# Side-chain edits in an antibody Fv against a Kiloniella STAS domain

The target is a STAS domain-containing protein from Kiloniella: MAGEFTFTDHPIFRDMIDEAVKTGARSIQLDLQEVEYIDSAGLGMFLVANERSGEEGWKFSISNPREKVQKMFTLAKLETIVPIITD

The starting Fv, numbered sequentially along each chain, is: VH: QVQLQQSGPRLVRPSQTLSLTCAISGDSVTRSFIGWSWIRQSPSRGLEWLGRTYYNKRWSNDYAVSVKSRITVNPDTSRNQFTLQLNSVTPEDTALYYCARYAFLALPFDIWGQGTLVTVSS VL: QSALTQPASVSGSPGQSITISCTGTSSDDDGDMPISWYQQHPDKAPKVLLYEVSKRPSGVSSRFSGSKSGNTASLTISGLQAEDQADYHCSSITDSHENVFGGGTKLTVL

Backbone model:
Amino acid sequence: MAGEFTFTDHPIFRDMIDEAVKTGARSIQLDLQEVEYIDSAGLGMFLVANERSGEEGWKFSISNPREKVQKMFTLAKLETIVPIITD
Amino acid sequence: QVQLQQSGPRLVRPSQTLSLTCAISGDSVTRSFIGWSWIRQSPSRGLEWLGRTYYNKRWSNDYAVSVKSRITVNPDTSRNQFTLQLNSVTPEDTALYYCARYAFLALPFDIWGQGTLVTVSS
Amino acid sequence: QSALTQPASVSGSPGQSITISCTGTSSDDDGDMPISWYQQHPDKAPKVLLYEVSKRPSGVSSRFSGSKSGNTASLTISGLQAEDQADYHCSSITDSHENVFGGGTKLTVL
Repeated sequence: MAGEFTFTDHPIFRDMIDEAVKTGARSIQLDLQEVEYIDSAGLGMFLVANERSGEEGWKFSISNPREKVQKMFTLAKLETIVPIITD
Repeated sequence: QVQLQQSGPRLVRPSQTLSLTCAISGDSVTRSFIGWSWIRQSPSRGLEWLGRTYYNKRWSNDYAVSVKSRITVNPDTSRNQFTLQLNSVTPEDTALYYCARYAFLALPFDIWGQGTLVTVSS
Repeated sequence: QSALTQPASVSGSPGQSITISCTGTSSDDDGDMPISWYQQHPDKAPKVLLYEVSKRPSGVSSRFSGSKSGNTASLTISGLQAEDQADYHCSSITDSHENVFGGGTKLTVL
């Protein structure tokens, strides 16, 4: 996923998750390497996906946030709940 | 319809502990990604954030460096409230104290208590 | 530790536009620091007007707008009205999770 991730992306994000789960994914890792900006509503969507993964029995994680996006995670305390993978 | 109602004494003597309570209605103190916060206001320092408590799988705190050695902010889940304790007060702690809700993923400081003017004096 | 600097006072006539600045001074508050703005009438608690630089909560008039350039954020009030006479505070959160407030700006409507 690339560019900016905002509240208007919610239906697209939800549909992407729904499709992956339909195809039997047991682990969904969202690569943010090409994402330049995210707002608080976008962070909220990641929290919802993480809660859903626990309820439905699959794993959710985020990988490779850029500096600005990582700063937003830190300021919002997101990493206390959602796994962030950097490698 | 979220409301924050403050209570606590308005006069505290130097060296004692200032204690205030903030009762929450229409929301839960255990709601994740919410910083239940204390802020004070004085003519000399303006608005000054003191600290918060929040619950993300476990209880945690953030405190302002200026008061970190003297402050405690605790939740009370059974009464749906949170408290401020500020130890060893001096007259410089005289201020109007507010509790406020800070949503880490939404609106910062969107709901405030009514304010409590606390005077620290002999 | 960063500080937020605001002018002590600004004034304007009804119908005019005014702008209040909020400037950070340290490297820790560089770039993408989220800025919020609060209106405070006498003897009342502050009320959030803007967050994340320019976003308006539901119920806040579109006469209030925000922007940021470099380490300076701006609150603009268009169509100034008598009830806009109040104190205005900017605020942000640091990387160490301390909330900081500017010194406040008293707006006088002439």

All structures and effects are computed rather than measured, with each outcome reflecting how a structure prediction model rates the interface.

## The heavy-chain loops and neighbouring light-chain contacts

VH F104N/VL D30T ranks lower than the starting design, which serves as the template until a variant outranks it. VH F104 rests against target A76 and K77, whereas VL D30 has no stable partner. Losing the ring may be the cost, but the variant cannot be placed reliably on the target.

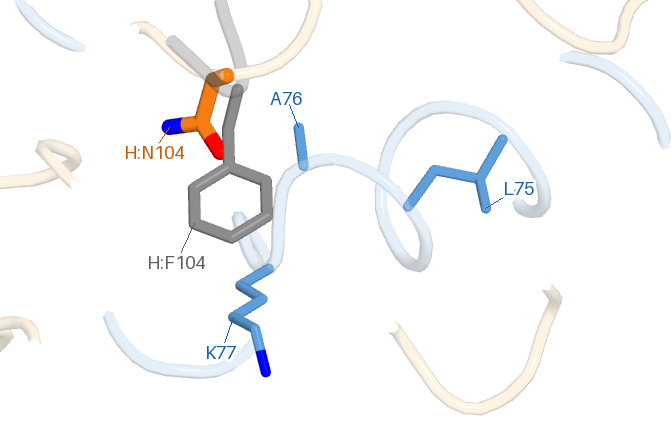
VH F104N beside target L75, A76 and K77, with the old side chain gray, the new one orange and target residues blue. Only one of the repeated predictions is pictured each time, with dashes for its possible hydrogen bonds; the text goes by what most predictions agree on, which may be fewer bonds.

With VL P34E/E52K, predicted binding is much weaker. In the template, VL P34 touches target L75, and VL E52 hydrogen-bonds to target S40 near the like-charged D39. Lysine might seem to suit that aspartate, but losing the bond or placing glutamate against leucine could outweigh any benefit. The new contacts are uncertain.

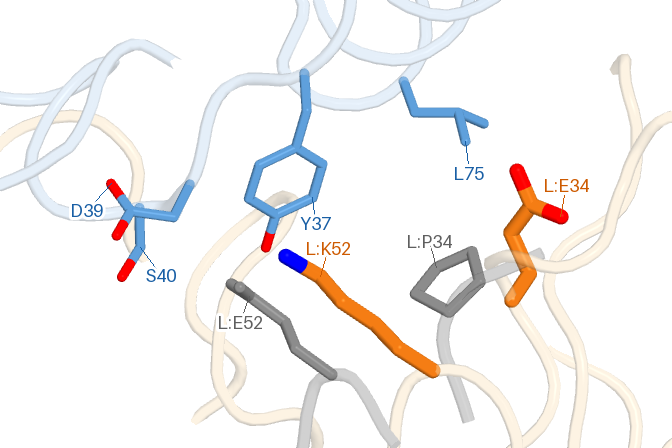
VL P34E/E52K with target Y37, D39, S40 and L75.

VH N56Y/L105H is expected to reduce affinity. VH N56 hydrogen-bonds to target T80 and touches I81, while VH L105 meets target L43. Histidine may be too polar for that leucine contact, although no dependable pose shows this.

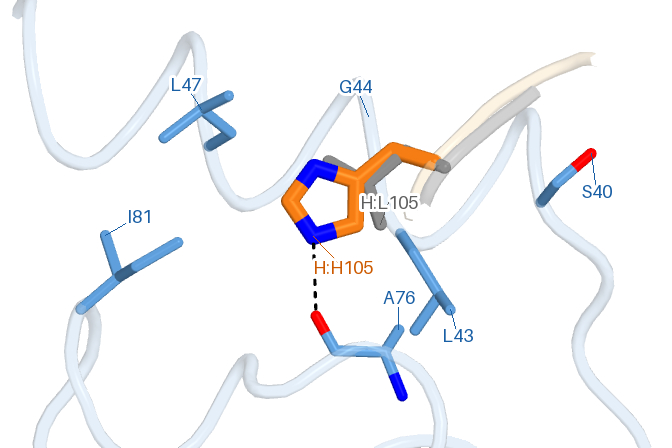
VH L105H among target S40, L43, G44 and L47.

VH L105Y/VL D32S also ranks lower. Serine cannot keep the salt bridge from VL D32 to target K68, and tyrosine brings a bulky ring to the position facing target L43. Either could matter, since the variant's placement is unresolved.

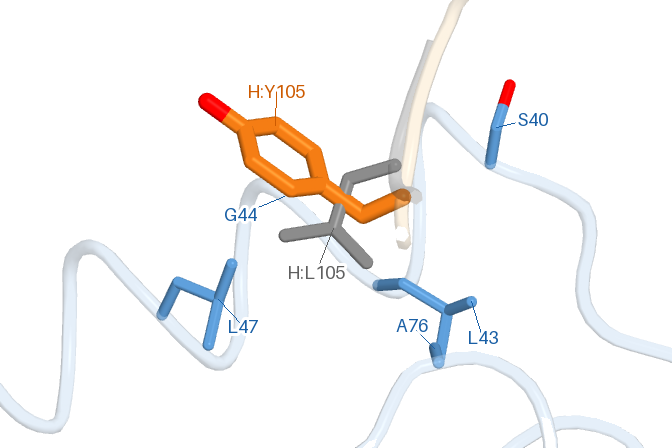
VH L105Y near target L43, G44 and L47.

Predicted binding is weaker for VH Y54F/F104M. Both original rings lie against target K77. The edits remove the hydroxyl that bonds to this lysine and make the other ring a flexible chain, plausibly loosening its surroundings, though the modelled complex is unreliable.

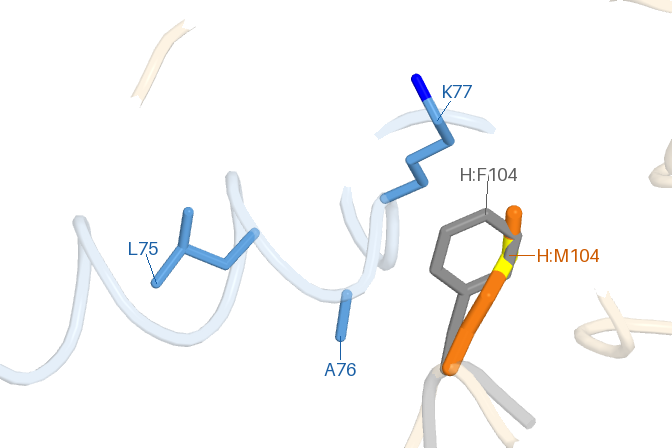
VH F104M with target L75, A76 and K77.

VH F33I/F104W ranks below the template. VH F33 spans target L47, K77, L78 and I81, a largely nonpolar patch. Isoleucine may cover it less well, or tryptophan may fit poorly beside target A76; without a trustworthy pose, both remain conjecture.

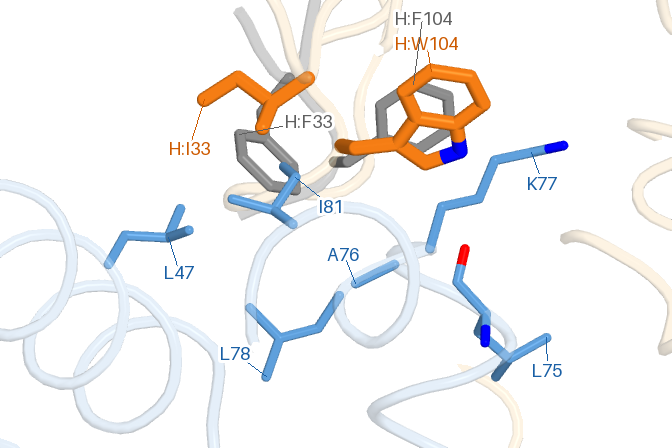
VH F33I/F104W with target L47, A76, K77, L78 and I81.

Reduced affinity is likewise expected for VH F33Y/VL I93L. One edit adds a hydroxyl at the same nonpolar patch, and the other moves a branch in the side chain touching target L75. The new geometry is uncertain, but the result suggests that at least one site is sensitive even to conservative changes.

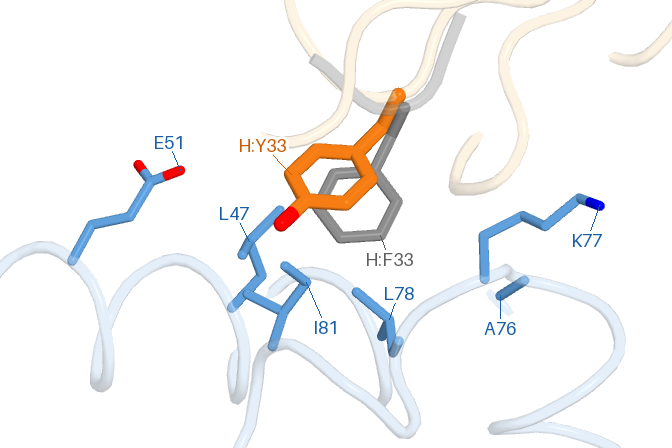
VH F33Y near target L47, E51, L78 and I81.

## Around target S40, L75 and K77

VH A106T/VL H97Q ranks higher and becomes the template. Threonine settles against target S40, which alanine only grazes. Glutamine keeps the histidine's hydrogen bond to target K77 but gives up the bond to the T74 backbone and the packing against T74, L75 and K77. VH R52 also now lies near the like-charged target K77. Better filling beside S40 may help, but the two edits cannot be separated.

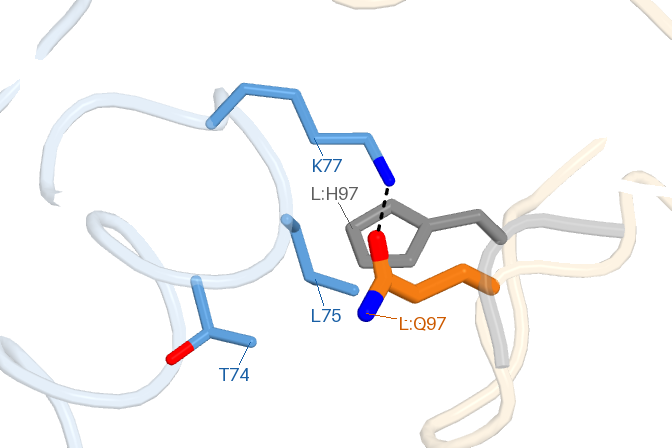
VL H97Q with target T74, L75 and K77.

VH F33M/K57D leaves predicted binding essentially unchanged and is not retained. Methionine reaches the same target residues as phenylalanine, suggesting that a flexible hydrophobe can serve here. Aspartate largely loses the lysine's contact with target I81, while VH L105 and T106 stop packing against target L47 and S40, respectively. The contacts do not explain why these losses are tolerated.

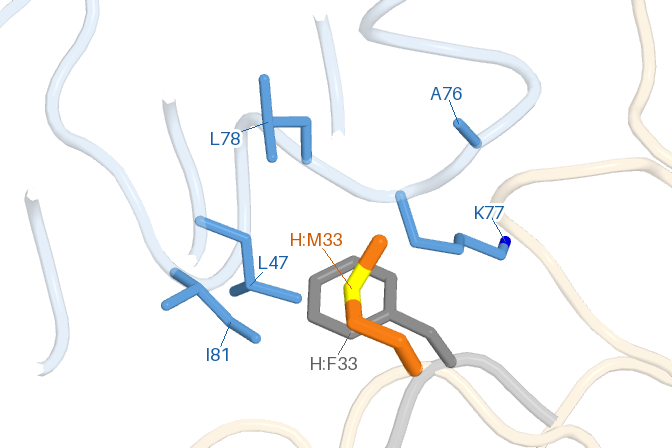
VH F33M among target L47, K77, L78 and I81.

VH F104D/VL Q97W is expected to reduce affinity sharply. Although aspartate could complement target K77, it removes the ring lying against A76 and K77, and bulky tryptophan replaces a hydrogen-bond partner of that lysine. Lost packing and crowding are both plausible, as no reliable pose emerges.

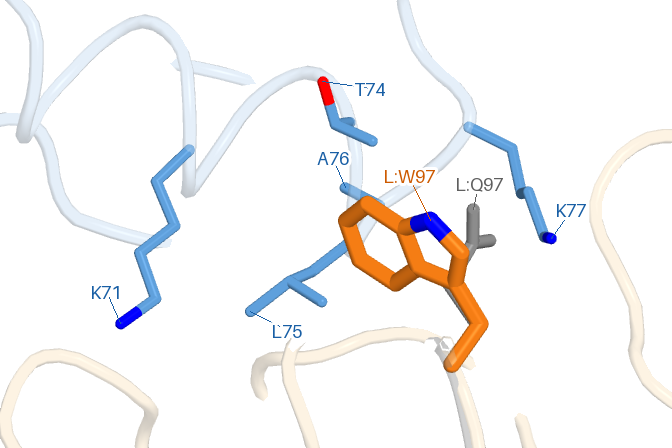
VL Q97W, laid onto the template's pose, with target T74, L75 and K77.

VH N56S/VL I93L ranks far lower. Serine may be too short to reach target T80 and I81 as asparagine does, though the new contacts cannot be established. VL I93L recurs from an earlier lower-ranking pair, which casts suspicion on reshaping the contact with target L75 without isolating it.

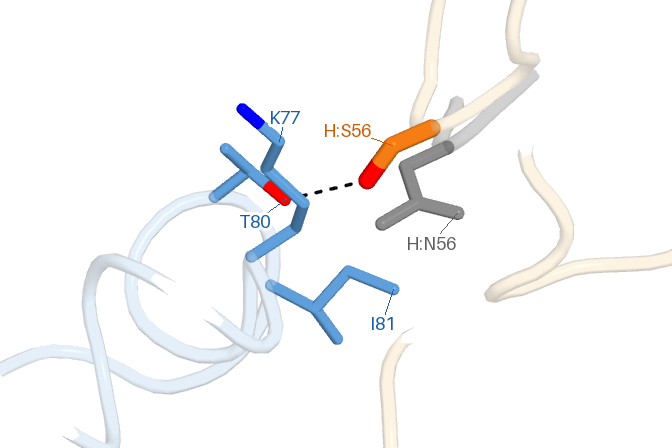
VH N56S beside target K77, T80 and I81.

Predicted binding is stronger with VL M33A/P34I, and both edits are carried forward. VL position 33 makes no persistent target contact before or after, while position 34 trades a glancing contact with target L75 for one with M72. Elsewhere, VH L107 now packs against target M72, so the benefit may come indirectly from resettled loops.

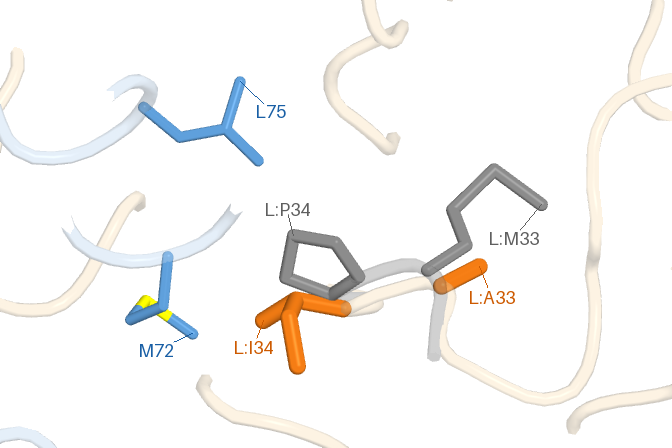
VL M33A/P34I with target M72 and L75.

## CDR-H3 and the flanking loops

VH N56W/L105Q ranks far below the new template. Tryptophan lies against target K77, T80 and I81 but loses the T80 hydrogen bond. Glutamine leaves target L43 and L47 and bonds to the S40 backbone. VH F33 also loses target K77, and VH K57 loses target I81. The new polar bond may be poor compensation for the lost nonpolar packing.

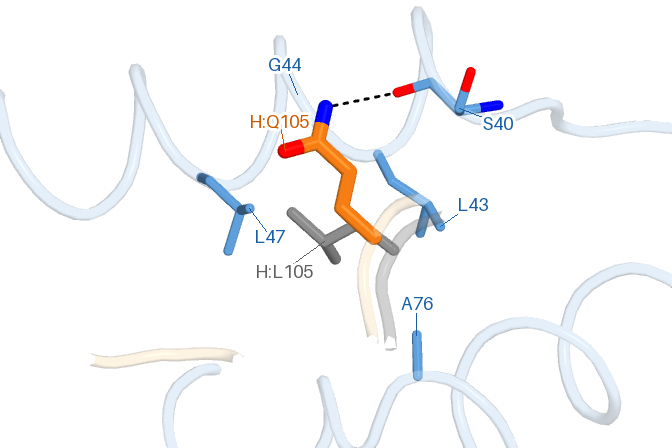
VH L105Q with target S40, L43 and L47.

VH L107I/VL D32Y is expected to reduce affinity. Isoleucine loses the leucine's contact with target M72, and tyrosine exchanges the salt bridge to target K68 for packing against Y37 and M72. VL I34 gains target L75, but VH L105 loses target L47. The added contacts apparently fail to replace those removed.

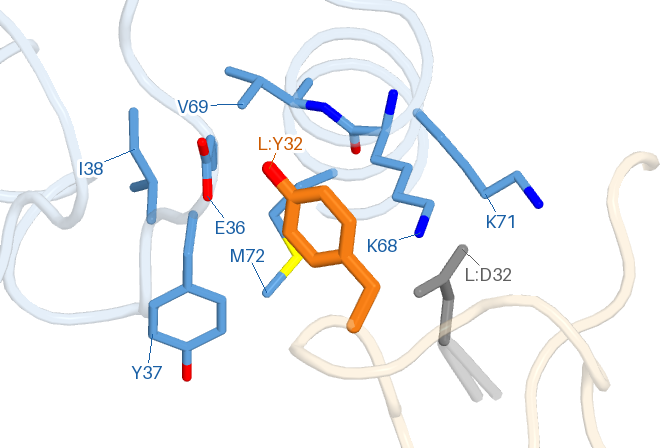
VL D32Y near target Y37, K68 and M72.

For VH F104W/L107I, predicted binding is much weaker. Tryptophan keeps target A76 and K77 and adds a hydrogen bond to the L75 backbone, while VH Y54 regains a bond to target K77 that the current template lacks. Isoleucine again loses target M72. That loss may contribute, but the contacts hardly explain so large a drop.

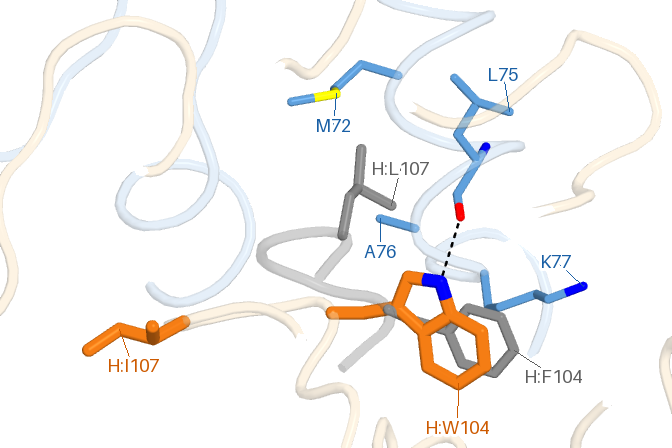
VH F104W/L107I with target M72, L75, A76 and K77.

A large reduction in affinity is expected from VH Y54S/L105N. Serine loses the tyrosine's contact with target K77, and asparagine touches target L43 but no longer L47. VH F33 shifts from target K77 to L43, and VH N56 swaps its bond to target T80 for bonds to the A76 and K77 backbone. Smaller, more polar side chains seem to leave this surface less well covered.

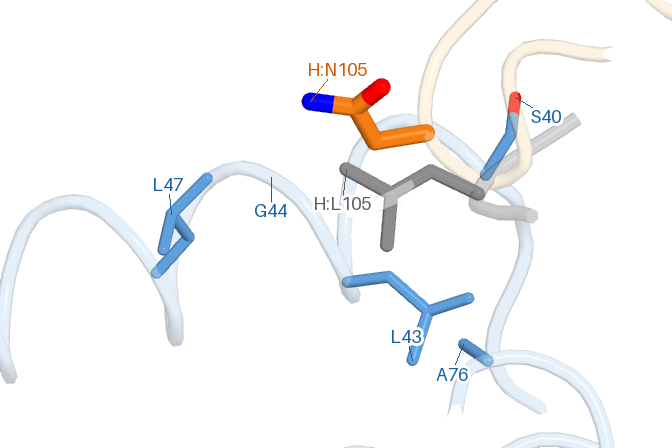
VH L105N beside target L43, G44 and L47.

VH N56L/P108H is expected to enhance affinity and becomes the template. Leucine gives up the hydrogen bond to target T80 but lies against K77, T80 and I81. VH K57 now bonds to the target T80 backbone, VH Y54 bonds to target K77, and VH L107 extends to target L75. Neither residue at VH 108 contacts the target steadily, so any contribution there is probably indirect.

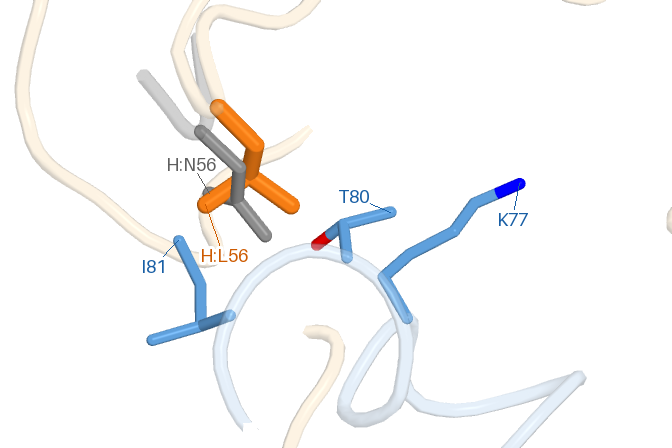
VH N56L with target K77, T80 and I81.

## The interface as a whole

The best design carries VH N56L/A106T/P108H and VL M33A/P34I/H97Q. It ranks far higher than the start, and its interface is predicted with moderate confidence.

Its sequence is: VH: QVQLQQSGPRLVRPSQTLSLTCAISGDSVTRSFIGWSWIRQSPSRGLEWLGRTYYLKRWSNDYAVSVKSRITVNPDTSRNQFTLQLNSVTPEDTALYYCARYAFLTLHFDIWGQGTLVTVSS VL: QSALTQPASVSGSPGQSITISCTGTSSDDDGDAIISWYQQHPDKAPKVLLYEVSKRPSGVSSRFSGSKSGNTASLTISGLQAEDQADYHCSSITDSQENVFGGGTKLTVL

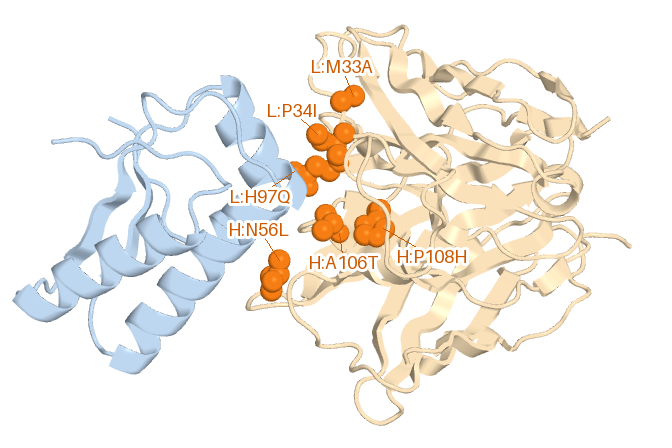
The final complex, with the target pale blue, the binder pale orange and side chains that differ from the start as orange spheres.

The predictions favor a nonpolar centre bordered by polar partners, although paired edits make each positional preference an inference. The centre uses phenylalanine, or possibly methionine, at VH 33 against target L47, L78 and I81. Leucines suit VH 56 against target T80 and I81, VH 105 against target L43 and L47, and VH 107 against target M72 and L75. VL I93 also covers target L75.

Target K77 is best served by the rings of VH Y54 and F104, hydrogen bonds from VH Y54 and VL Q97, and a salt bridge from VH D62. At the border, the favored design pairs VL D32 with target K68, VL D30 and D95 with target K71, and VL K55 with target D39, while VL E52 and VH T106 meet target S40.

The predictions argue against polar or aromatic replacements at VH 105, replacing VH Y54 or F104, and swapping leucine and isoleucine at VH 107 or VL 93. They also disfavor giving up established packing or a salt bridge merely to gain a new contact.